# Mutating a minibinder against a phosphatase

Target phosphatase: MQAKGILFDLDGTLVNSLPAVERCWLVFADRHKLNHSYVLKTIHGRKAMDNIKLFLPNKPESFIEQEHRWVEQLEAEDIKDIDEISGASHFLRQLSSLNIPWGIVTSGTKKVANSRFSILNVAKPKVFITGEMVINTKPAPDGYLQGANLLGLPTNECIVFEDSKAGIESAFNAQCQIISVNCPNSLDDNCMLNIDSFDELVIKKLNENDFEILKSNI

Starting binder: MKKEKAERIYKRLVKVFPKLEKQVKYLVKQLEKTGDVKSFLRNLKYFSKNNGVSFEEVLKKIEKDL

Predicted structure:
Amino acid sequence: MQAKGILFDLDGTLVNSLPAVERCWLVFADRHKLNHSYVLKTIHGRKAMDNIKLFLPNKPESFIEQEHRWVEQLEAEDIKDIDEISGASHFLRQLSSLNIPWGIVTSGTKKVANSRFSILNVAKPKVFITGEMVINTKPAPDGYLQGANLLGLPTNECIVFEDSKAGIESAFNAQCQIISVNCPNSLDDNCMLNIDSFDELVIKKLNENDFEILKSNI
Amino acid sequence: MKKEKAERIYKRLVKVFPKLEKQVKYLVKQLEKTGDVKSFLRNLKYFSKNNGVSFEEVLKKIEKDL
């Protein structure tokens, strides 16, 4: 795959936070007597506020905002059991050393995203888009379009790394190239590659502006 | 926005971007549902750039219905 820049989802893509996300949302589901399977099927790749509005359609906005802050705090504190996706921090440092533009596009809040990103022990990229910065949540393309614009790149010259159906659709709707993470069935969903570890990838700089990513056969 | 206007915008944009029918459909449905013209035009500008089409020319084809 040849491109000029990279945009990453955070949760489930760079950090193994999906168990923590699911723990927090199952607490929410029990609190509101919601079906666990329905909640778990719905929440990934989406803004917490949009999930709460969907699950609690008959509650006033002030109640929704209170529940959002409660979930946000719960998620921000639950980081001790989260590790990086295998090879993630090394891969990000390679991108920086090769002067490959990259950024983050997450549906998470600034507070939660900063907390989880810190696990990687890597300098924050200039392009770091959080859920508050985007009106239309994944699967809408807005976040990846804005991310590519802030990188100064056309979206078809960007590779997106994503782990969720909503995030993969978002990247597709933005015209990005897509590598899925821990999502092998996504090869039918316009993903060009699927990885379980960033160590499966080799980066080859082609010139000042272009690079190639290859899946290692090792 | 009105469904009739959104349908006219969709048809004109698919003619400009014939290989991007799904992406165009998504953007126009989002515009119809939210009425967020600013977000829609930002996204459309990126689509035009990515496909080597003048955004100004694309905008002229749909501005009557915005």
């Amino acid at each position: 795959m040849q491109a000029k820049g990279i945009l990453f989802d955070l949760d489930g893509t760079l950090v193994n936070s999906l168990p923590a996300v699911e723990r927090c949302w199952l607490v929410f589901a029990d609190r509101h007597k919601l079906n666990h399977s329905y909640v778990l099927k719905t929440i990934h790749g989406r803004k917490a506020m949009d999930n709460i509005k969907l699950f609690l359609p008959n509650k006033p906005e002030s109640f929704i905002e209170q529940e959002h802050r409660w979930v946000e705090q719960l998620e921000a504190e639950d980081i001790k059991d989260i590790d990086e996706i295998s090879g993630a921090s090394h891969f990000l440092r390679q991108l920086s050393s090769l002067n490959i533009p990259w950024g983050i596009v997450t549906s998470g809040t600034k507070k939660v995203a900063n907390s989880r990103f810190s696990i990687l022990n890597v300098a924050k990229p200039k392009v770091f888009i959080t859920g508050e910065m985007v009106i239309n949540t994944k699967p809408a393309p807005d976040g990846y379009l804005q991310g590519a614009n802030l990188l100064g790149l056309p979206t078809n010259e960007c590779i997106v790394f994503e782990d969720s159906k909503a995030g993969i659709e978002s990247a597709f709707n933005a015209q990005c190239q897509i590598i899925s993470v821990n999502c092998p069935n996504s090869l039918d969903d316009n993903c060009m590659l699927n990885i379980d570890s960033f160590d499966e990838l080799v980066i080859k700089k082609l010139n000042e502006n272009d690079f190639e990513i290859l899946k290692s056969n090792i | 926005m009105k469904k009739e206007k959104a349908e006219r915008i969709y048809k004109r944009l698919v003619k400009v971007f014939p290989k991007l029918e799904k992406q165009v459909k998504y953007l126009v449905k989002q515009l119809e549902k939210t009425g967020d013209v600013k977000s829609f035009l930002r996204n459309l500008k990126y689509f035009s750039k990515n496909n080597g089409v003048s955004f100004e020319e694309v905008l002229k084809k749909i501005e009557k219905d915005l």

Every structure and binding outcome described here was computed rather than measured.

## Step 1. Ser39 to His

Mutating Ser39 to His, in the binder's third helix, reduced predicted target engagement relative to the starting design. Neither version could be placed reliably on the target, so no contacts explained the difference.

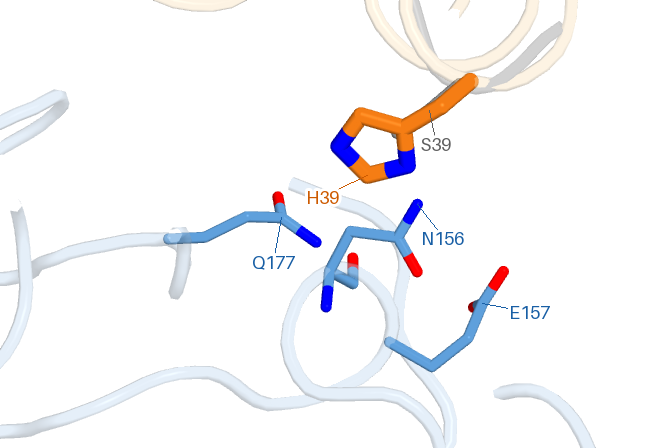
Ser39 to His near target Asn156, Glu157 and Gln177, with the old binder overlaid on the new pose (old side chain gray, new orange, target residues blue). Throughout, dashed lines are the polar contacts of just the one model drawn; some don't hold up in repeat predictions, and the text doesn't count them.

## Step 2. Gln23 to Leu

With Gln23 changed to Leu in helix 2, predicted affinity fell. The mutation replaced a polar amide with a hydrocarbon, but the binding mode remained too uncertain to interpret. The starting design was retained.

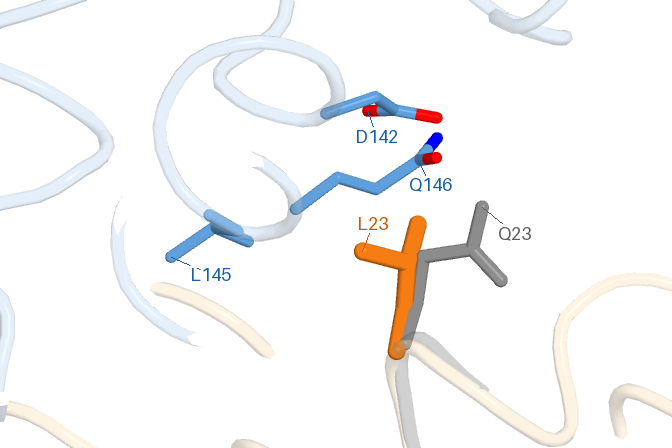
Gln23 to Leu near target Asp142, Leu145 and Gln146, with the old binder overlaid on the new pose.

## Step 3. Leu20 to Ala

Leu20 to Ala looked like an upgrade in silico and became the best design so far. A credible pose emerged, with this binder loop residue just brushing target Gln175. So light a contact hardly explained the gain; perhaps the smaller side chain let the binder approach more closely.

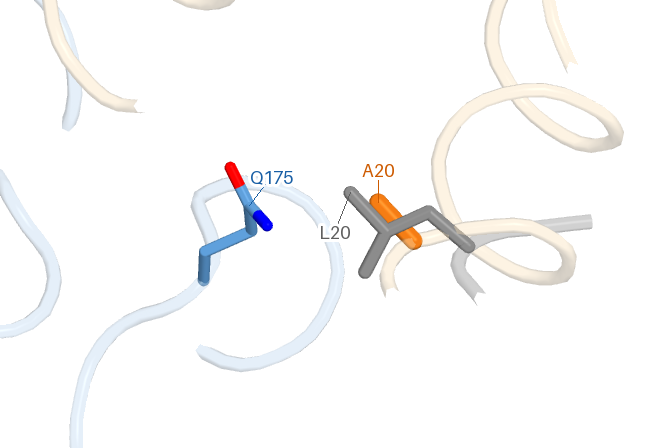
Leu20 to Ala beside target Gln175.

## Step 4. Ser39 to Val and Lys49 to Glu

Once Ser39 to Val and Lys49 to Glu were in the sequence, predicted affinity was much lower, and both were discarded. From helix 3, the serine had hydrogen-bonded to target Asn136 and the lysine to target Asn149. The variant had no dependable pose. Valine lacks a hydroxyl and glutamate cannot replace lysine as a donor, so either mutation could have been responsible.

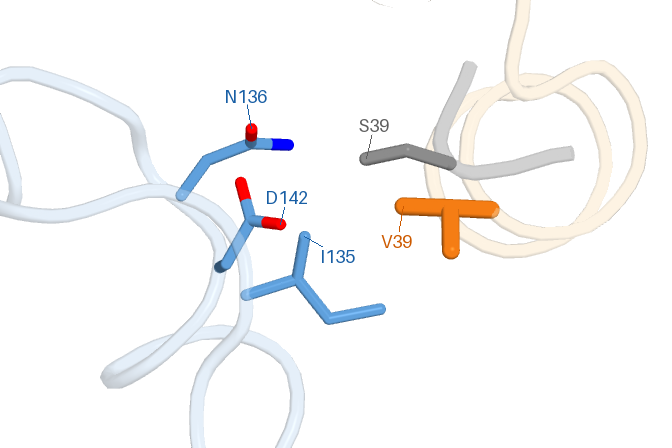
Ser39 to Val with target Ile135, Asn136 and Asp142.

## Step 5. Tyr46 to Leu

As a result of Tyr46 to Leu, computed affinity increased sharply, and the mutation was carried forward. Both side chains packed from helix 3 against target Leu145, Gln146 and Asn149. Elsewhere, binder Arg42 gained packing on target Ile135, while binder Asn50 lost a hydrogen bond to the backbone of target Asn156. With its partners unchanged, the compact leucine presumably fitted this helical surface better than the ring had.

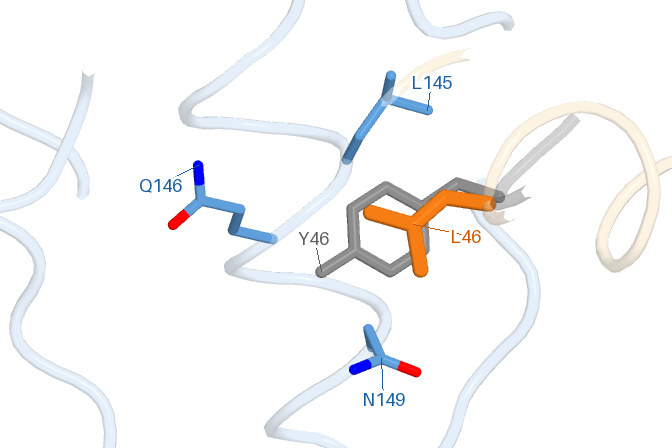
Tyr46 to Leu with target Leu145, Gln146 and Asn149.

## Step 6. Phe47 to Met

Phe47 to Met greatly reduced modelled engagement relative to the best design so far. The phenylalanine, in helix 3, had rested against target Gln175, whereas the methionine variant found no convincing placement. A flexible hydrophobic chain apparently could not replace the flat, rigid ring.

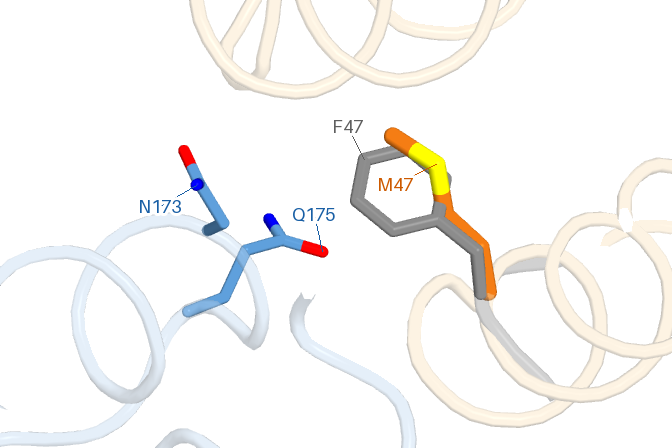
Phe47 to Met with target Asn173 and Gln175.

## Step 7. Leu27 to Phe

With Leu27 changed to Phe, predicted affinity fell steeply. This helix 2 position still touched target Pro141, but binder Tyr26, Arg42 and Leu46 lost their packing on target Pro139, Ile135 and Gln146, respectively. The larger ring probably nudged both helices out of place.

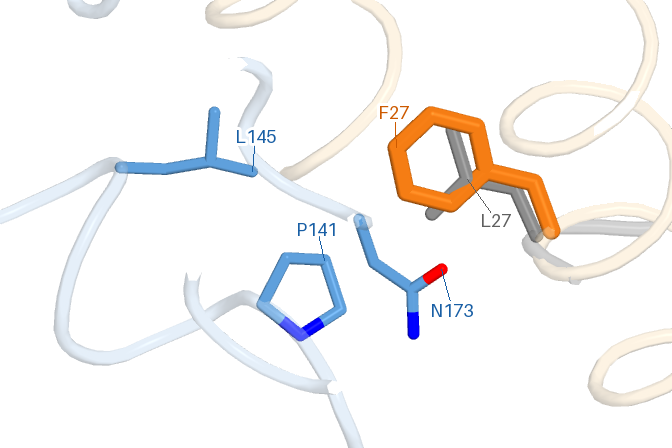
Leu27 to Phe with target Pro141, Leu145 and Asn173.

## Step 8. Tyr26 to Glu

Tyr26 to Glu looked like a major downgrade in the calculations. From helix 2, the tyrosine had packed against target Pro139, Ala140, Pro141 and Asn173 and hydrogen-bonded to the Ala140 backbone. With glutamate, the pose became uncertain. This largely nonpolar patch seemed to need the ring, its hydroxyl, or both.

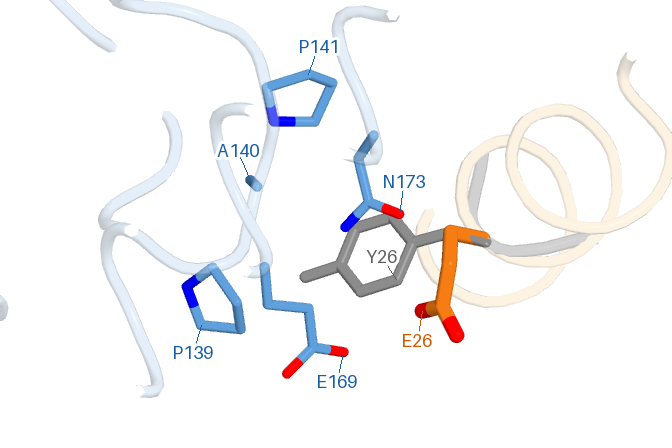
Tyr26 to Glu, overlaid on the earlier design's pose, with target Pro139, Ala140, Pro141, Glu169 and Asn173.

## Step 9. Phe47 to Ser

Once Phe47 became Ser, expected affinity was far lower. The ring that had lain against target Gln175 was gone, and no reliable pose remained. With methionine also faring badly, the position appeared to need aromatic shape, whether for that contact or to support the binder's fold.

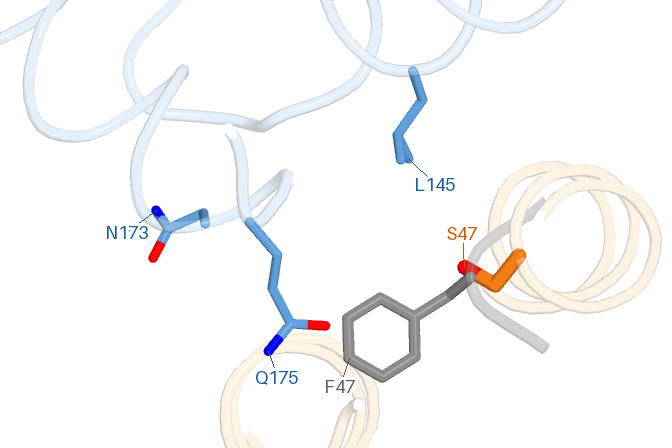
Phe47 to Ser with target Leu145, Asn173 and Gln175.

## Step 10. Tyr26 to Ala

As a result of Tyr26 to Ala, predicted affinity decreased greatly. A methyl group could supply neither the broad packing around target Pro141 nor the bond to the Ala140 backbone, and the pose was again unresolved. Since alanine is neutral, losing tyrosine, more than adding charge, probably explained the glutamate result too.

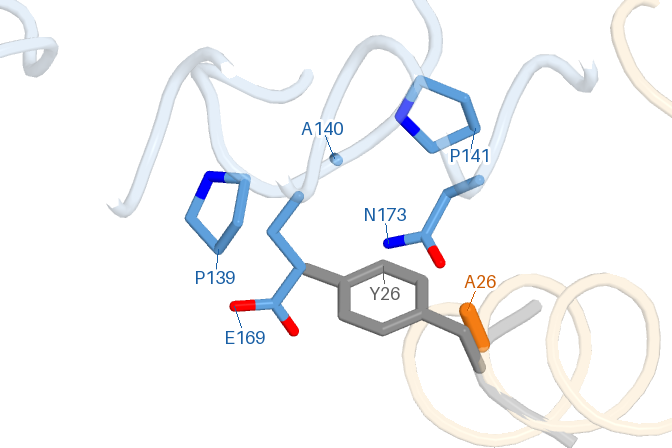
Tyr26 to Ala with target Pro139, Ala140, Pro141, Glu169 and Asn173.

## Step 11. Lys22 to Tyr

Lys22 to Tyr strongly reduced computed engagement. The lysine, in helix 2, had packed on target Phe172, and the variant could not be positioned with any certainty. Aromatic neighbors can pair well, but this site may have favored lysine's slender chain or its positive charge.

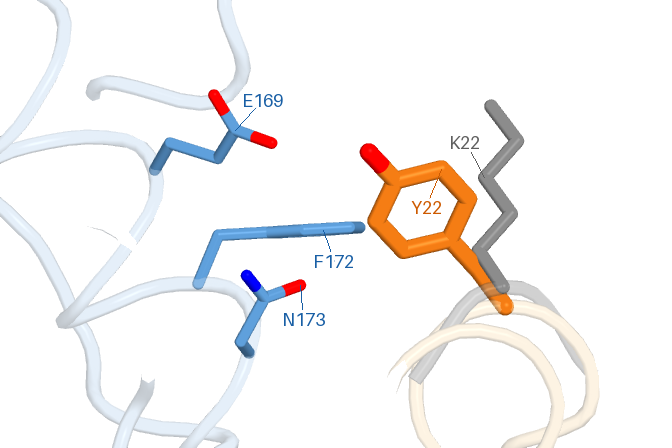
Lys22 to Tyr with target Glu169, Phe172 and Asn173.

## Step 12. Val14 to Ala and Asp36 to Arg

With Val14 to Ala and Asp36 to Arg together, predicted affinity rose, and both were carried forward. Position 14, in helix 1, made no persistent target contact before or after. In a binder loop, Asp36 had only grazed target Ile135, whereas Arg36 packed against it and hydrogen-bonded to target Asn136.

Binder Gln30 also gained packing on Asn136, while binder Arg42 left Ile135 and binder Asn50 lost a hydrogen bond to target Thr155. Arginine's reach offered a plausible explanation, but neither mutation was tested alone.

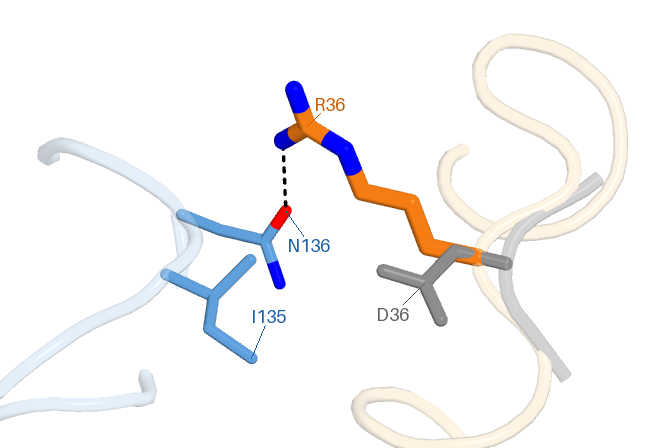
Asp36 to Arg with target Ile135 and Asn136.

## Step 13. Ser54 to Asp

Ser54 to Asp looked like a downgrade in silico. Neither residue at this binder loop position made a lasting contact with the target, so the contacts left the loss unexplained.

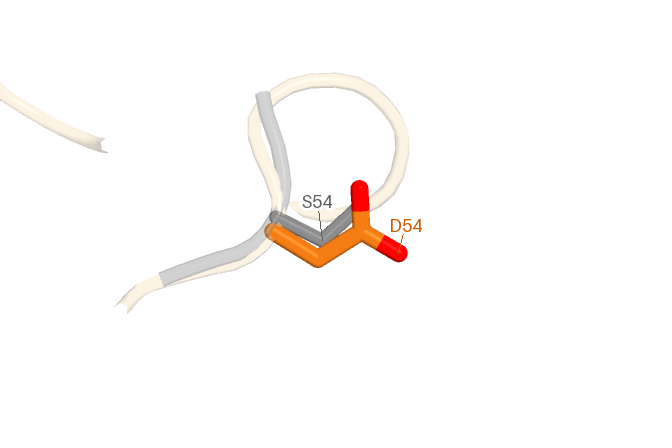
Ser54 to Asp, with no target residue close enough to draw.

## Step 14. Arg42 to Ala

Once Arg42 became Ala, predicted affinity was essentially unchanged, and the best design so far kept its arginine. That helix 3 side chain had packed on and hydrogen-bonded to target Gln146, while alanine made no stable contact. The interaction apparently contributed little, perhaps because water could satisfy those polar groups equally well.

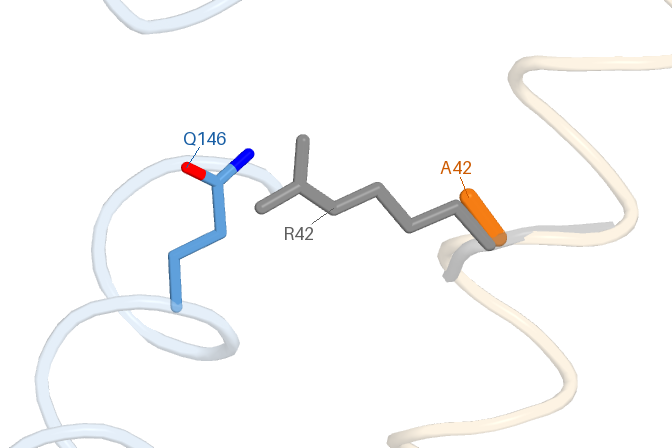
Arg42 to Ala beside target Gln146.

## Step 15. Asn51 to Thr

As a result of Asn51 to Thr, modelled affinity decreased sharply. The asparagine, in helix 3, had hydrogen-bonded to target Gln175; the shorter threonine held no regular contact. Binder Asn50 gained hydrogen bonds to target Thr155 and Gln175 but lost packing on target Pro154. That rearrangement evidently did not compensate for the missing amide.

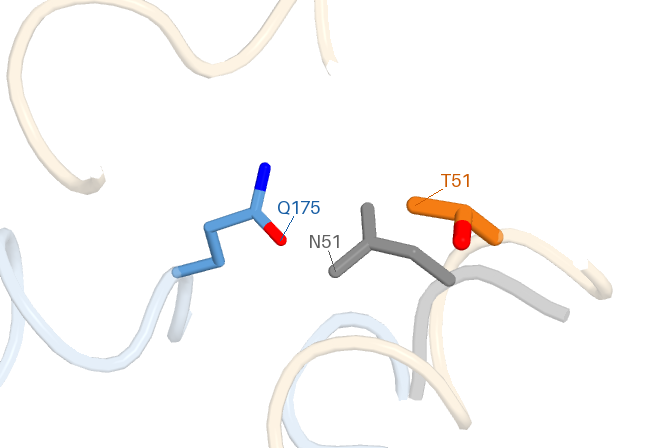
Asn51 to Thr beside target Gln175.

## Step 16. Leu46 to Met

Leu46 to Met greatly reduced predicted engagement. Methionine touched the same target residues, Leu145, Gln146 and Asn149, but binder Lys49 lost its hydrogen bond to Asn149, while binder Asn50 gained one to target Thr155. Leucine had now outperformed both tyrosine and methionine, suggesting that its compact, branched shape mattered.

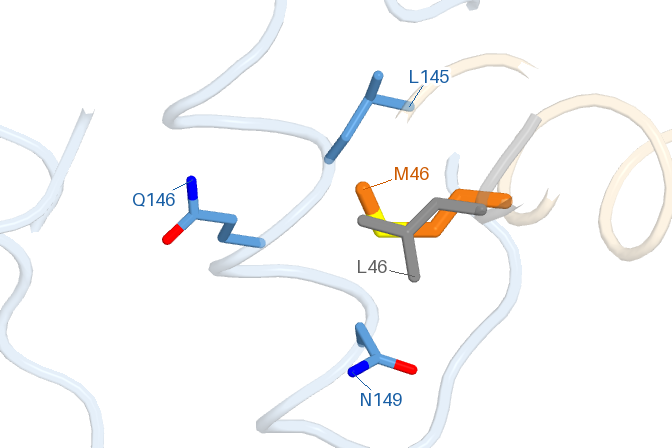
Leu46 to Met with target Leu145, Gln146 and Asn149.

## What the target wants from a binder

The best design overall came from step 12 and combined Val14 to Ala, Leu20 to Ala, Asp36 to Arg and Tyr46 to Leu. Its predicted binding was far better than the starting design's, with a confidently modelled interface.

Final binder: MKKEKAERIYKRLAKVFPKAEKQVKYLVKQLEKTGRVKSFLRNLKLFSKNNGVSFEEVLKKIEKDL

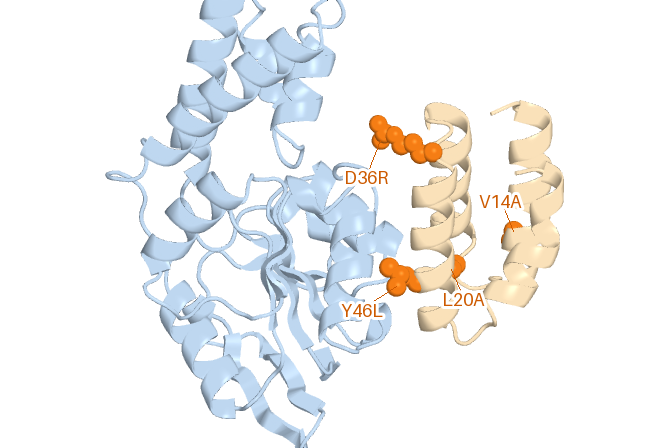
The final complex, with the target pale blue, the binder pale orange and side chains differing from the start as orange spheres.

The predictions favored closely fitted side chains on binder helices 2 and 3: Tyr26 against target Ala140 and Pro141, Leu27 on Pro141, and Lys22 on Phe172. The target helix bearing Leu145, Gln146 and Asn149 preferred a compact leucine at binder position 46. Around target Gln175, the favored binder residues were a small Ala20, an aromatic Phe47 and a hydrogen-bonding Asn51.

Polar binder residues completed the modelled interface, with Arg36 and Ser39 bonding to target Asn136, Lys49 to Asn149, Asn43 to Asp142, and Gln23 and Asn50 to the Phe172 and Thr155 backbones, respectively. Their individual contributions in this pose were not isolated, and binder Arg42 appeared dispensable despite its hydrogen bond.

The predictions argued against removing the binder's rings at 26 and 47, introducing rings at 22 and 27, shortening Asn51, or placing tyrosine or methionine at 46 or aspartate at 54.